The starting design is an antibody Fv modelled against the protein with UniProt accession Q10081. It sits over the end of a target helix and the loop that follows, with the light chain along the helix and the heavy chain's CDR-H3 against the loop.

Target sequence: MSNLEFVYKYFNSLDVKELYDIYLLRTNVFVVEQKCAYPEVDEIDLKCGHLMLRNANGKLVAYARLIPEQQQTVRIGRVVVDPDERKNGYGRKLMLQALETSKQEFSSSKTFVLSSQEYAQPLYRSVGFKKCSDAYLEDGIPHVEMRLEL

Starting design: VH: EVQLLESGGGLVQPGGSLRLSCAASGFTFSSYAMSWVRQAPGKGLEWVSLISGSGDHTYYADSVKGRFTISRDNSKNTLYLQMNSLRAEDTAVYYCARTEDTGYTYYHMDVWGQGTTVTVSS VL: QAVLTQPASLSASPGASASLTCTLRSGINVGTYRIYWYQQKPGSPPQYLLRYRSDSNKQQGSGVPSRFSGSKDASANAGILLISGLQSEDEADYYCMIFYNYAWVFGGGTKLTVL

This is the structural model for those sequences.
């Protein structure tokens, strides 16, 4: 039950199967399930870290990307859990590992940010993020910026 | 040739203060983060503090927070450690070390000084 | 409980191999961390040897012979420093180090004796 494995790789270290798994999960959730009609794959993927959570069967069950930004800040984006694997606490486990991995891989950065839909704010608050903006639209969907300072 | 030379060590009573210096030469000082690492007699290594190349960001071990202050003067190629409220457990050889910094990540300490000895004793 | 644990001593014969372990505290997964290794001879400052994150993300220190290499043992939650073809000058103290919770943390060190 607890043979979960986190794998972190910068883009140039991904193999083709890992890249396929990441894009399958992201497109199935963000494009198909959530019906967001905008380019899911972007240039940021080429210049960031990719954090994968796999179960004992090797299935990619959760994913996030870790993006170094200016002013010693790391952005956590594309946070996603496989729909069939929800309610297993993987969202929180993913976020805790994203922070720990970012502290290792971007050790000069102590500020963490993300753009959250309303429903996801409780998850991010549970790991220490606090709302730091008014709501704004991202592809027609309300979001807020959230920040964690360590 | 890259060189780091510590100075300012000595004998001091508990509660006293000392300021250590580390003179750097042979490289662009402001391009590197710098660390202090100490070693008590017969003991292992303990990292003390790090300062970024610009001097804008500082980090401290829990054992020295609030008592020690790291600083640098990039115009003089010199790293400093101001040590206040000294305790017997601060007795050690203090090394300065050049720390690789890519702008996102701090890496290993590639060049070390020879160390300066601090003894805190009644 | 210490963040990093190293055995206090290890002995090996000239020409043999030595495998030095650096075990992370339970709850700190070795897979997340770069493991740094330093050598220190009596009366001298430490010298950087290498760092290891993975086979695709590692770095050998300048002038460090290729007979020094890093790896990880995930089942033991440990970083490994392998020294092959041991020479008498490899007799030294060896420290592992990680960056953890915005602090550099050293292991307690292993004294390697070449007999």

Numbering is sequential along each chain, not by an antibody scheme. Light-chain T32 and Y33 meet target Q97 and E100, light-chain R34 and R53 pair with target E105, and heavy-chain residues 103 to 106 follow the target from E105 to S108. Structures and binding changes are computed, not measured, and reflect a prediction model's assessment of each interface. Each variant is compared with the reference, the best design so far.

The first variant changes T to S at light-chain position 32 and N to R at light-chain position 57. The threonine hydrogen-bonds to target Q97 and rests against E100, while the asparagine has no steady contact. Predicted binding is far weaker. No reliable pose emerges, and the two effects cannot be separated here.

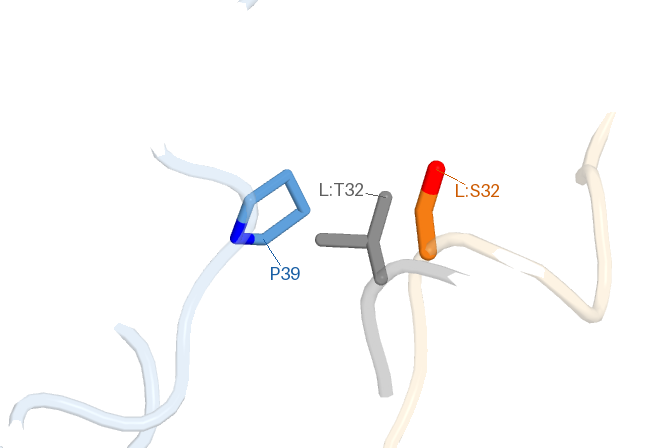
T to S at light-chain position 32 with target P39, the old binder overlaid on the new pose (old side chain gray, new orange, target blue). The close-ups each come from a single predicted structure, whose polar contacts are dashed; some don't hold up in repeat predictions, and the text doesn't count them.

Next come T to N at heavy-chain position 105 and S to I at light-chain position 56. The threonine hydrogen-bonds to the backbone of target E105, and the serine only grazes target S13. This variant scores far below the reference. Its placement is uncertain, though one possibility is that the longer asparagine cannot reproduce the backbone bond.

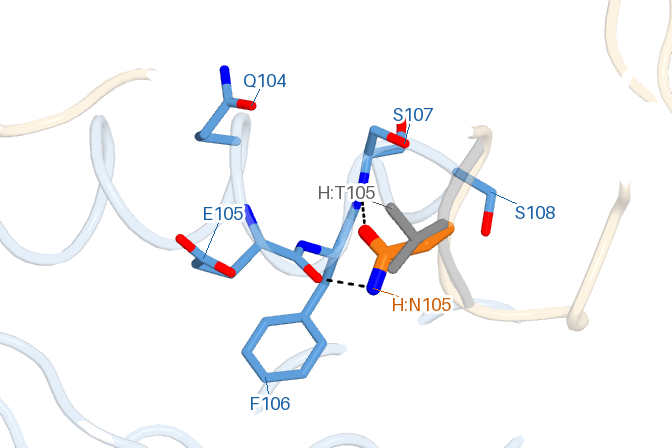
T to N at heavy-chain position 105, with target Q104 through S108.

Another pair is T to E at light-chain position 32, which touches target Q97 and E100, and N to T at light-chain position 57, which has no regular partner. Predicted binding falls sharply, with no dependable pose. Repulsion between the new glutamate and target E100 may contribute.

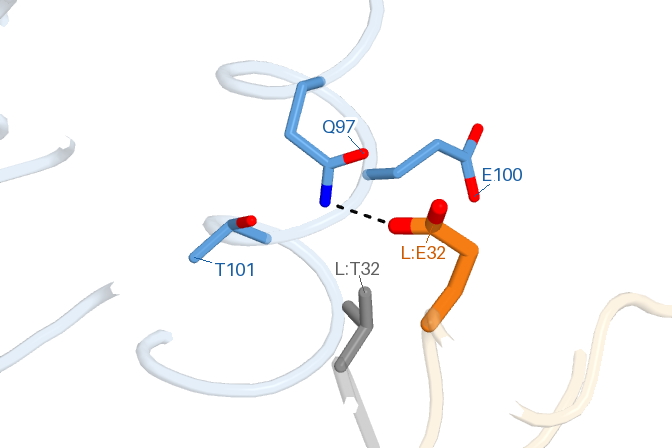
T to E at light-chain position 32, with target Q97, E100 and T101.

Y to S at heavy-chain position 106 arrives with R to Y at light-chain position 53. The tyrosine lies against target S107 and S108, its backbone bonding to S107, and the arginine forms a salt bridge with target E105. The pair scores far below the reference. The model settles on no clear arrangement, perhaps because an aromatic surface and a positive charge disappear together.

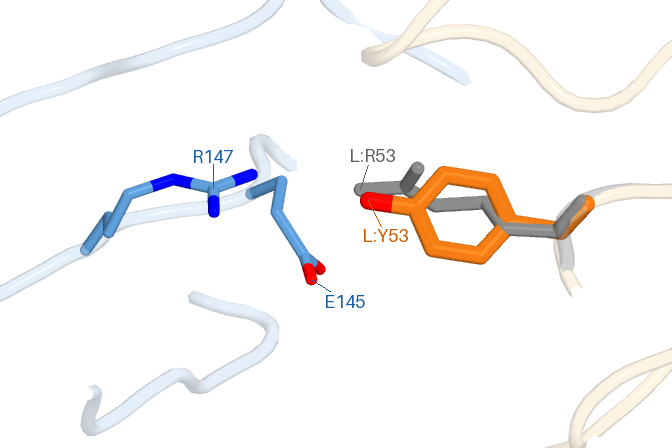
R to Y at light-chain position 53 with target E145 and R147, the old binder overlaid on the new pose.

The following variant combines S to I at light-chain position 56, at the fringe near target S13, with Y to W at light-chain position 102. That tyrosine nestles against target K103, K110 and L150 and hydrogen-bonds to the S109 backbone. Predicted binding is much weaker, and the pose is unresolved. Tryptophan is bulkier and lacks the hydroxyl, but the isoleucine could also be responsible.

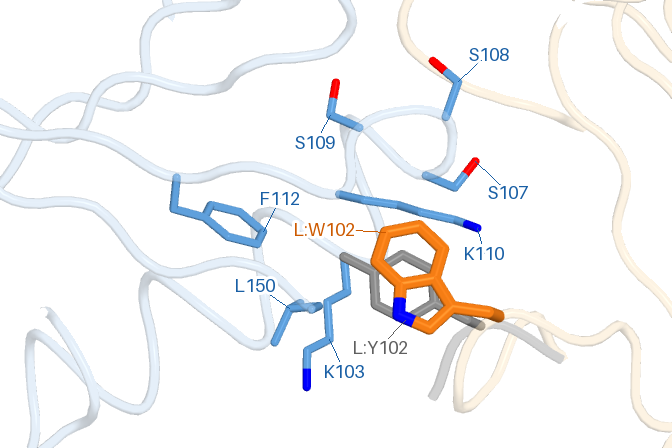
Y to W at light-chain position 102, with target K103, S109, K110 and L150.

H to S at heavy-chain position 57 is paired with N to D at light-chain position 57. The histidine touches and hydrogen-bonds to target Q72, while the asparagine makes no lasting contact. This variant scores above the reference and replaces it, so both substitutions carry forward.

Serine keeps the bond with a smaller side chain, and heavy-chain Y104 gains contact with target F106. The aspartate sits near the like charge of target E105, and light-chain R53 loses its packing there but keeps its salt bridge. These mixed changes do not show which substitution helps.

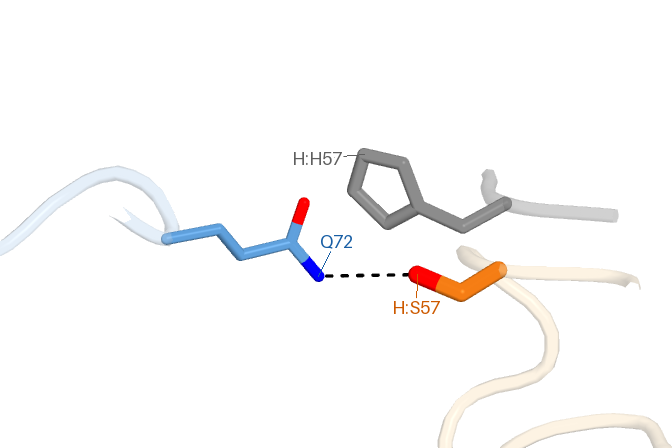
H to S at heavy-chain position 57, with target Q72.

R to L at light-chain position 53 replaces a salt-bridge partner of target E105. Predicted binding is weaker. Leucine only brushes target Y8, light-chain T32 shifts its packing from target E100 to F6, V7 and Y8, and heavy-chain Y104 leaves target F106. The positive charge probably helps position the light chain.

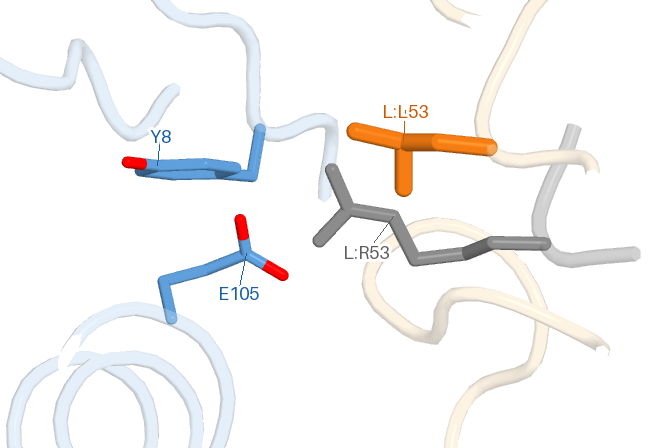
R to L at light-chain position 53, with target Y8 and E105.

R to K at light-chain position 53 replaces that same partner of target E105. The result scores above the reference, and lysine is carried forward. The salt bridge persists and other contacts are unchanged, so they do not explain the gain. A slimmer charged group may simply fit more easily.

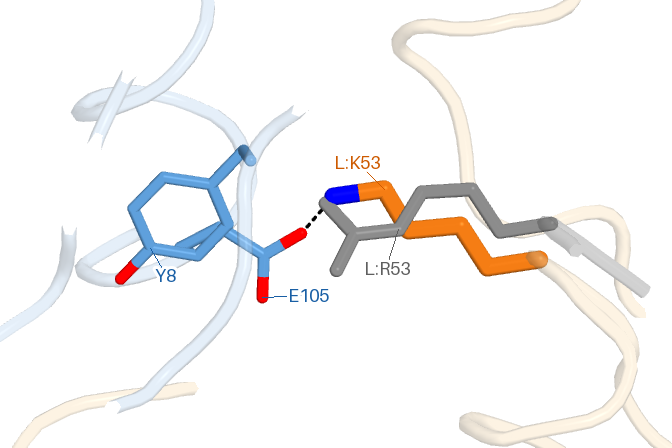
R to K at light-chain position 53, with target Y8 and E105.

Next is F to Y at light-chain position 99, where the ring leans on target S107 and the backbone bonds to target Q104. Predicted binding weakens. Tyrosine keeps both contacts and adds a hydrogen bond to the S107 backbone, while heavy-chain G103 and Y104 lose their backbone bonds to target S108. An added hydrogen bond does not guarantee a better prediction.

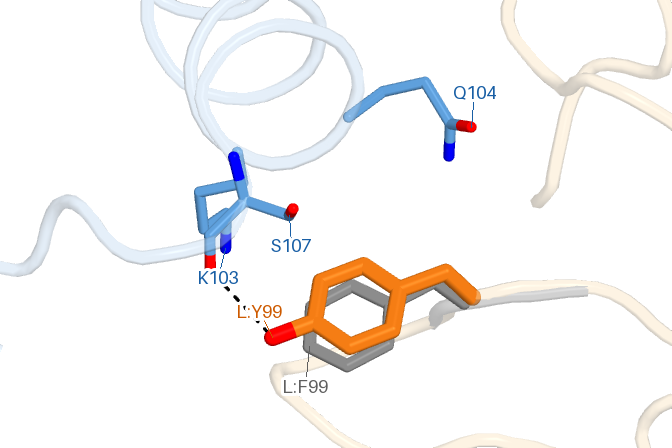
F to Y at light-chain position 99, with target K103, Q104 and S107.

T to F at light-chain position 32 changes the residue that meets target Q97 and E100. It scores far below the reference and yields no trustworthy pose. Phenylalanine cannot make the side-chain hydrogen bond, and its ring probably fits poorly against the helix.

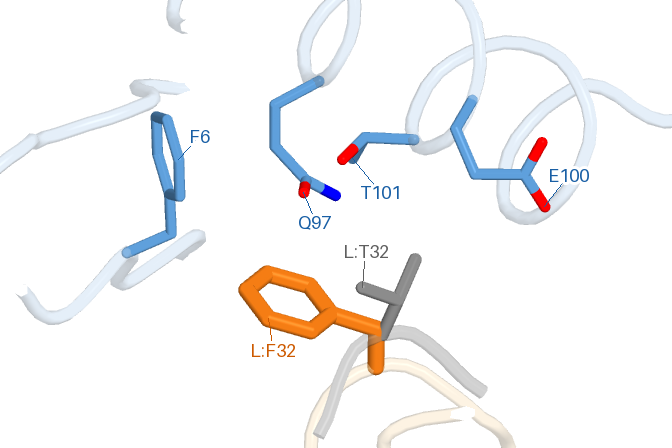
T to F at light-chain position 32, with target F6, Q97, E100 and T101.

F to W at light-chain position 99 revisits the contact with target Q104 and S107. Predicted binding is stronger, and this becomes the reference. Like tyrosine, tryptophan adds a bond to the target S107 backbone while heavy-chain backbone bonds to target S108 are lost, so neither change readily explains their opposite outcomes. Here heavy-chain Y59 also moves from target K110 to S108. The larger ring may suit the local geometry better.

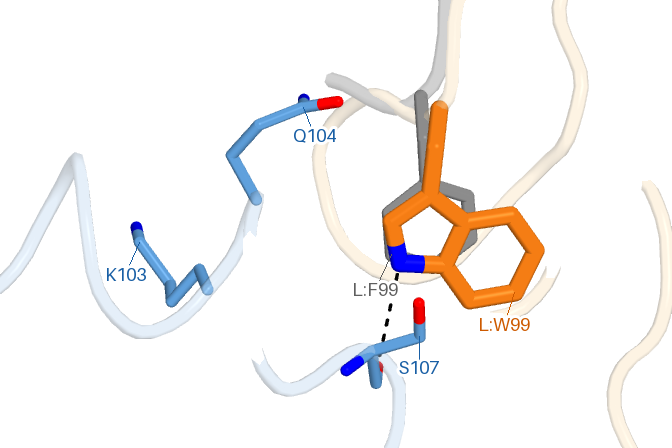
F to W at light-chain position 99, with target K103, Q104 and S107.

T to E at heavy-chain position 105 comes with W to Y at light-chain position 99. The old side chains bond to the target backbone at E105 and S107, respectively. Predicted binding drops steeply, leaving the pose uncertain. Tyrosine has already fared worse at this position, and a glutamate near target E105 may add repulsion.

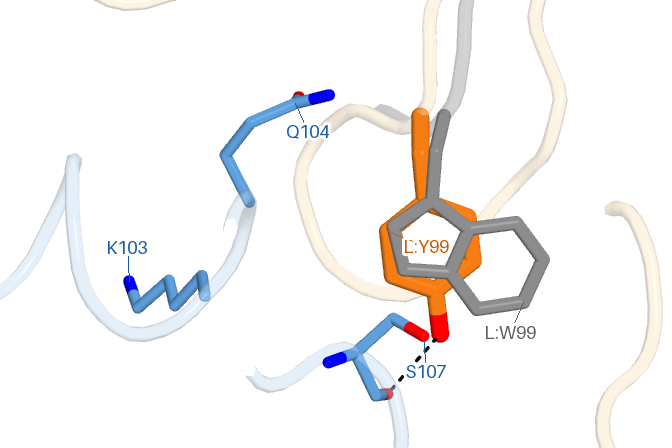
W to Y at light-chain position 99, with target K103, Q104 and S107.

Y to S at heavy-chain position 104 replaces a residue that rests on target P68 and F106 and pairs backbone to backbone with S107. The variant scores about level with the reference, which keeps its tyrosine. The ring contacts vanish, as does the contact of heavy-chain Y59 with target S108, but the backbone bond survives. The main chain seems to matter more than the ring here.

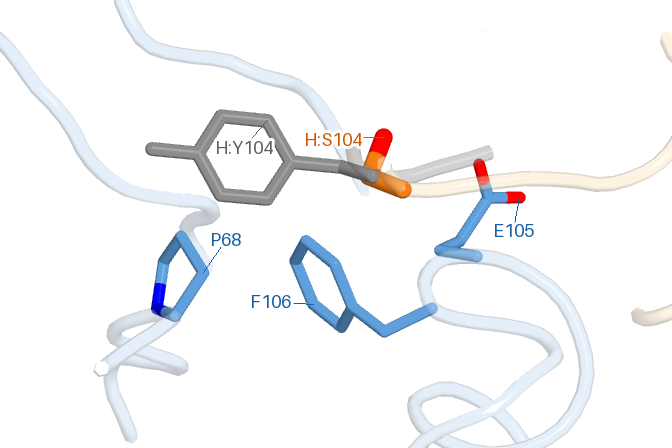
Y to S at heavy-chain position 104, with target P68, E105 and F106.

T to S at light-chain position 32 now appears alone, again at the contact with target Q97 and E100. Predicted binding is far weaker. Serine keeps the Q97 bond but loses the packing against E100. Light-chain Y33 also stops packing there, and light-chain W99 loses its bond to the target S107 backbone. Threonine's extra methyl group appears to help seat the wider interface.

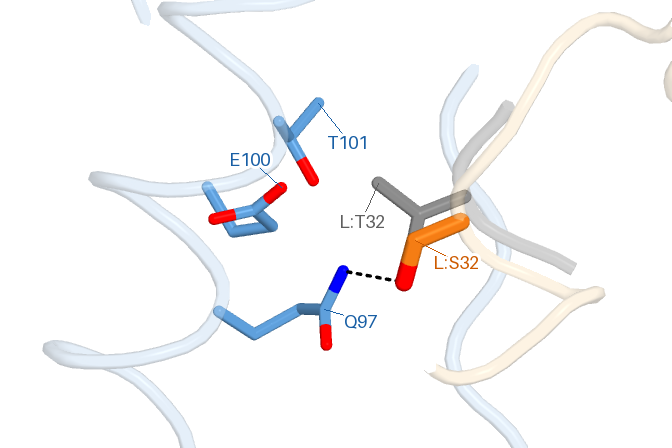
T to S at light-chain position 32, with target Q97, E100 and T101.

The best design overall carries H to S at heavy-chain position 57 and three light-chain substitutions: R to K at position 53, N to D at position 57 and F to W at position 99. It scores far above the start, with a confidently modelled interface.

Final design: VH: EVQLLESGGGLVQPGGSLRLSCAASGFTFSSYAMSWVRQAPGKGLEWVSLISGSGDSTYYADSVKGRFTISRDNSKNTLYLQMNSLRAEDTAVYYCARTEDTGYTYYHMDVWGQGTTVTVSS VL: QAVLTQPASLSASPGASASLTCTLRSGINVGTYRIYWYQQKPGSPPQYLLRYKSDSDKQQGSGVPSRFSGSKDASANAGILLISGLQSEDEADYYCMIWYNYAWVFGGGTKLTVL

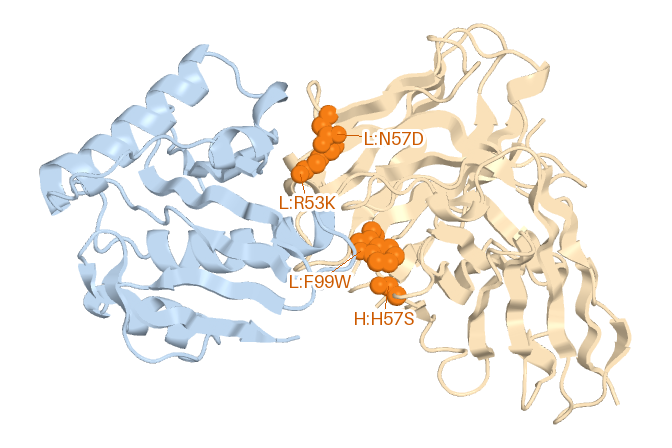
The whole final complex, with the target pale blue, the binder pale orange and side chains that differ from the start as orange spheres.

The predictions favor a binder that fits the target helix closely and hydrogen-bonds to the backbone of the following loop. On the light chain, that means threonine at 32 against target Q97 and E100, a positive charge at 53 for target E105, preferably lysine, and tryptophan at 99 against target S107. Heavy-chain S57 and light-chain D57 are favored as a pair, while heavy-chain position 104 tolerates a small side chain.

Light-chain Y102 and heavy-chain T105 and Y106 look worth keeping, although they are changed only alongside other residues. Light-chain Y33 and R34 also hold the helix but are untested. The light-chain choices to avoid are serine, phenylalanine and probably glutamate at 32, loss of the charge at 53, and tyrosine at 99.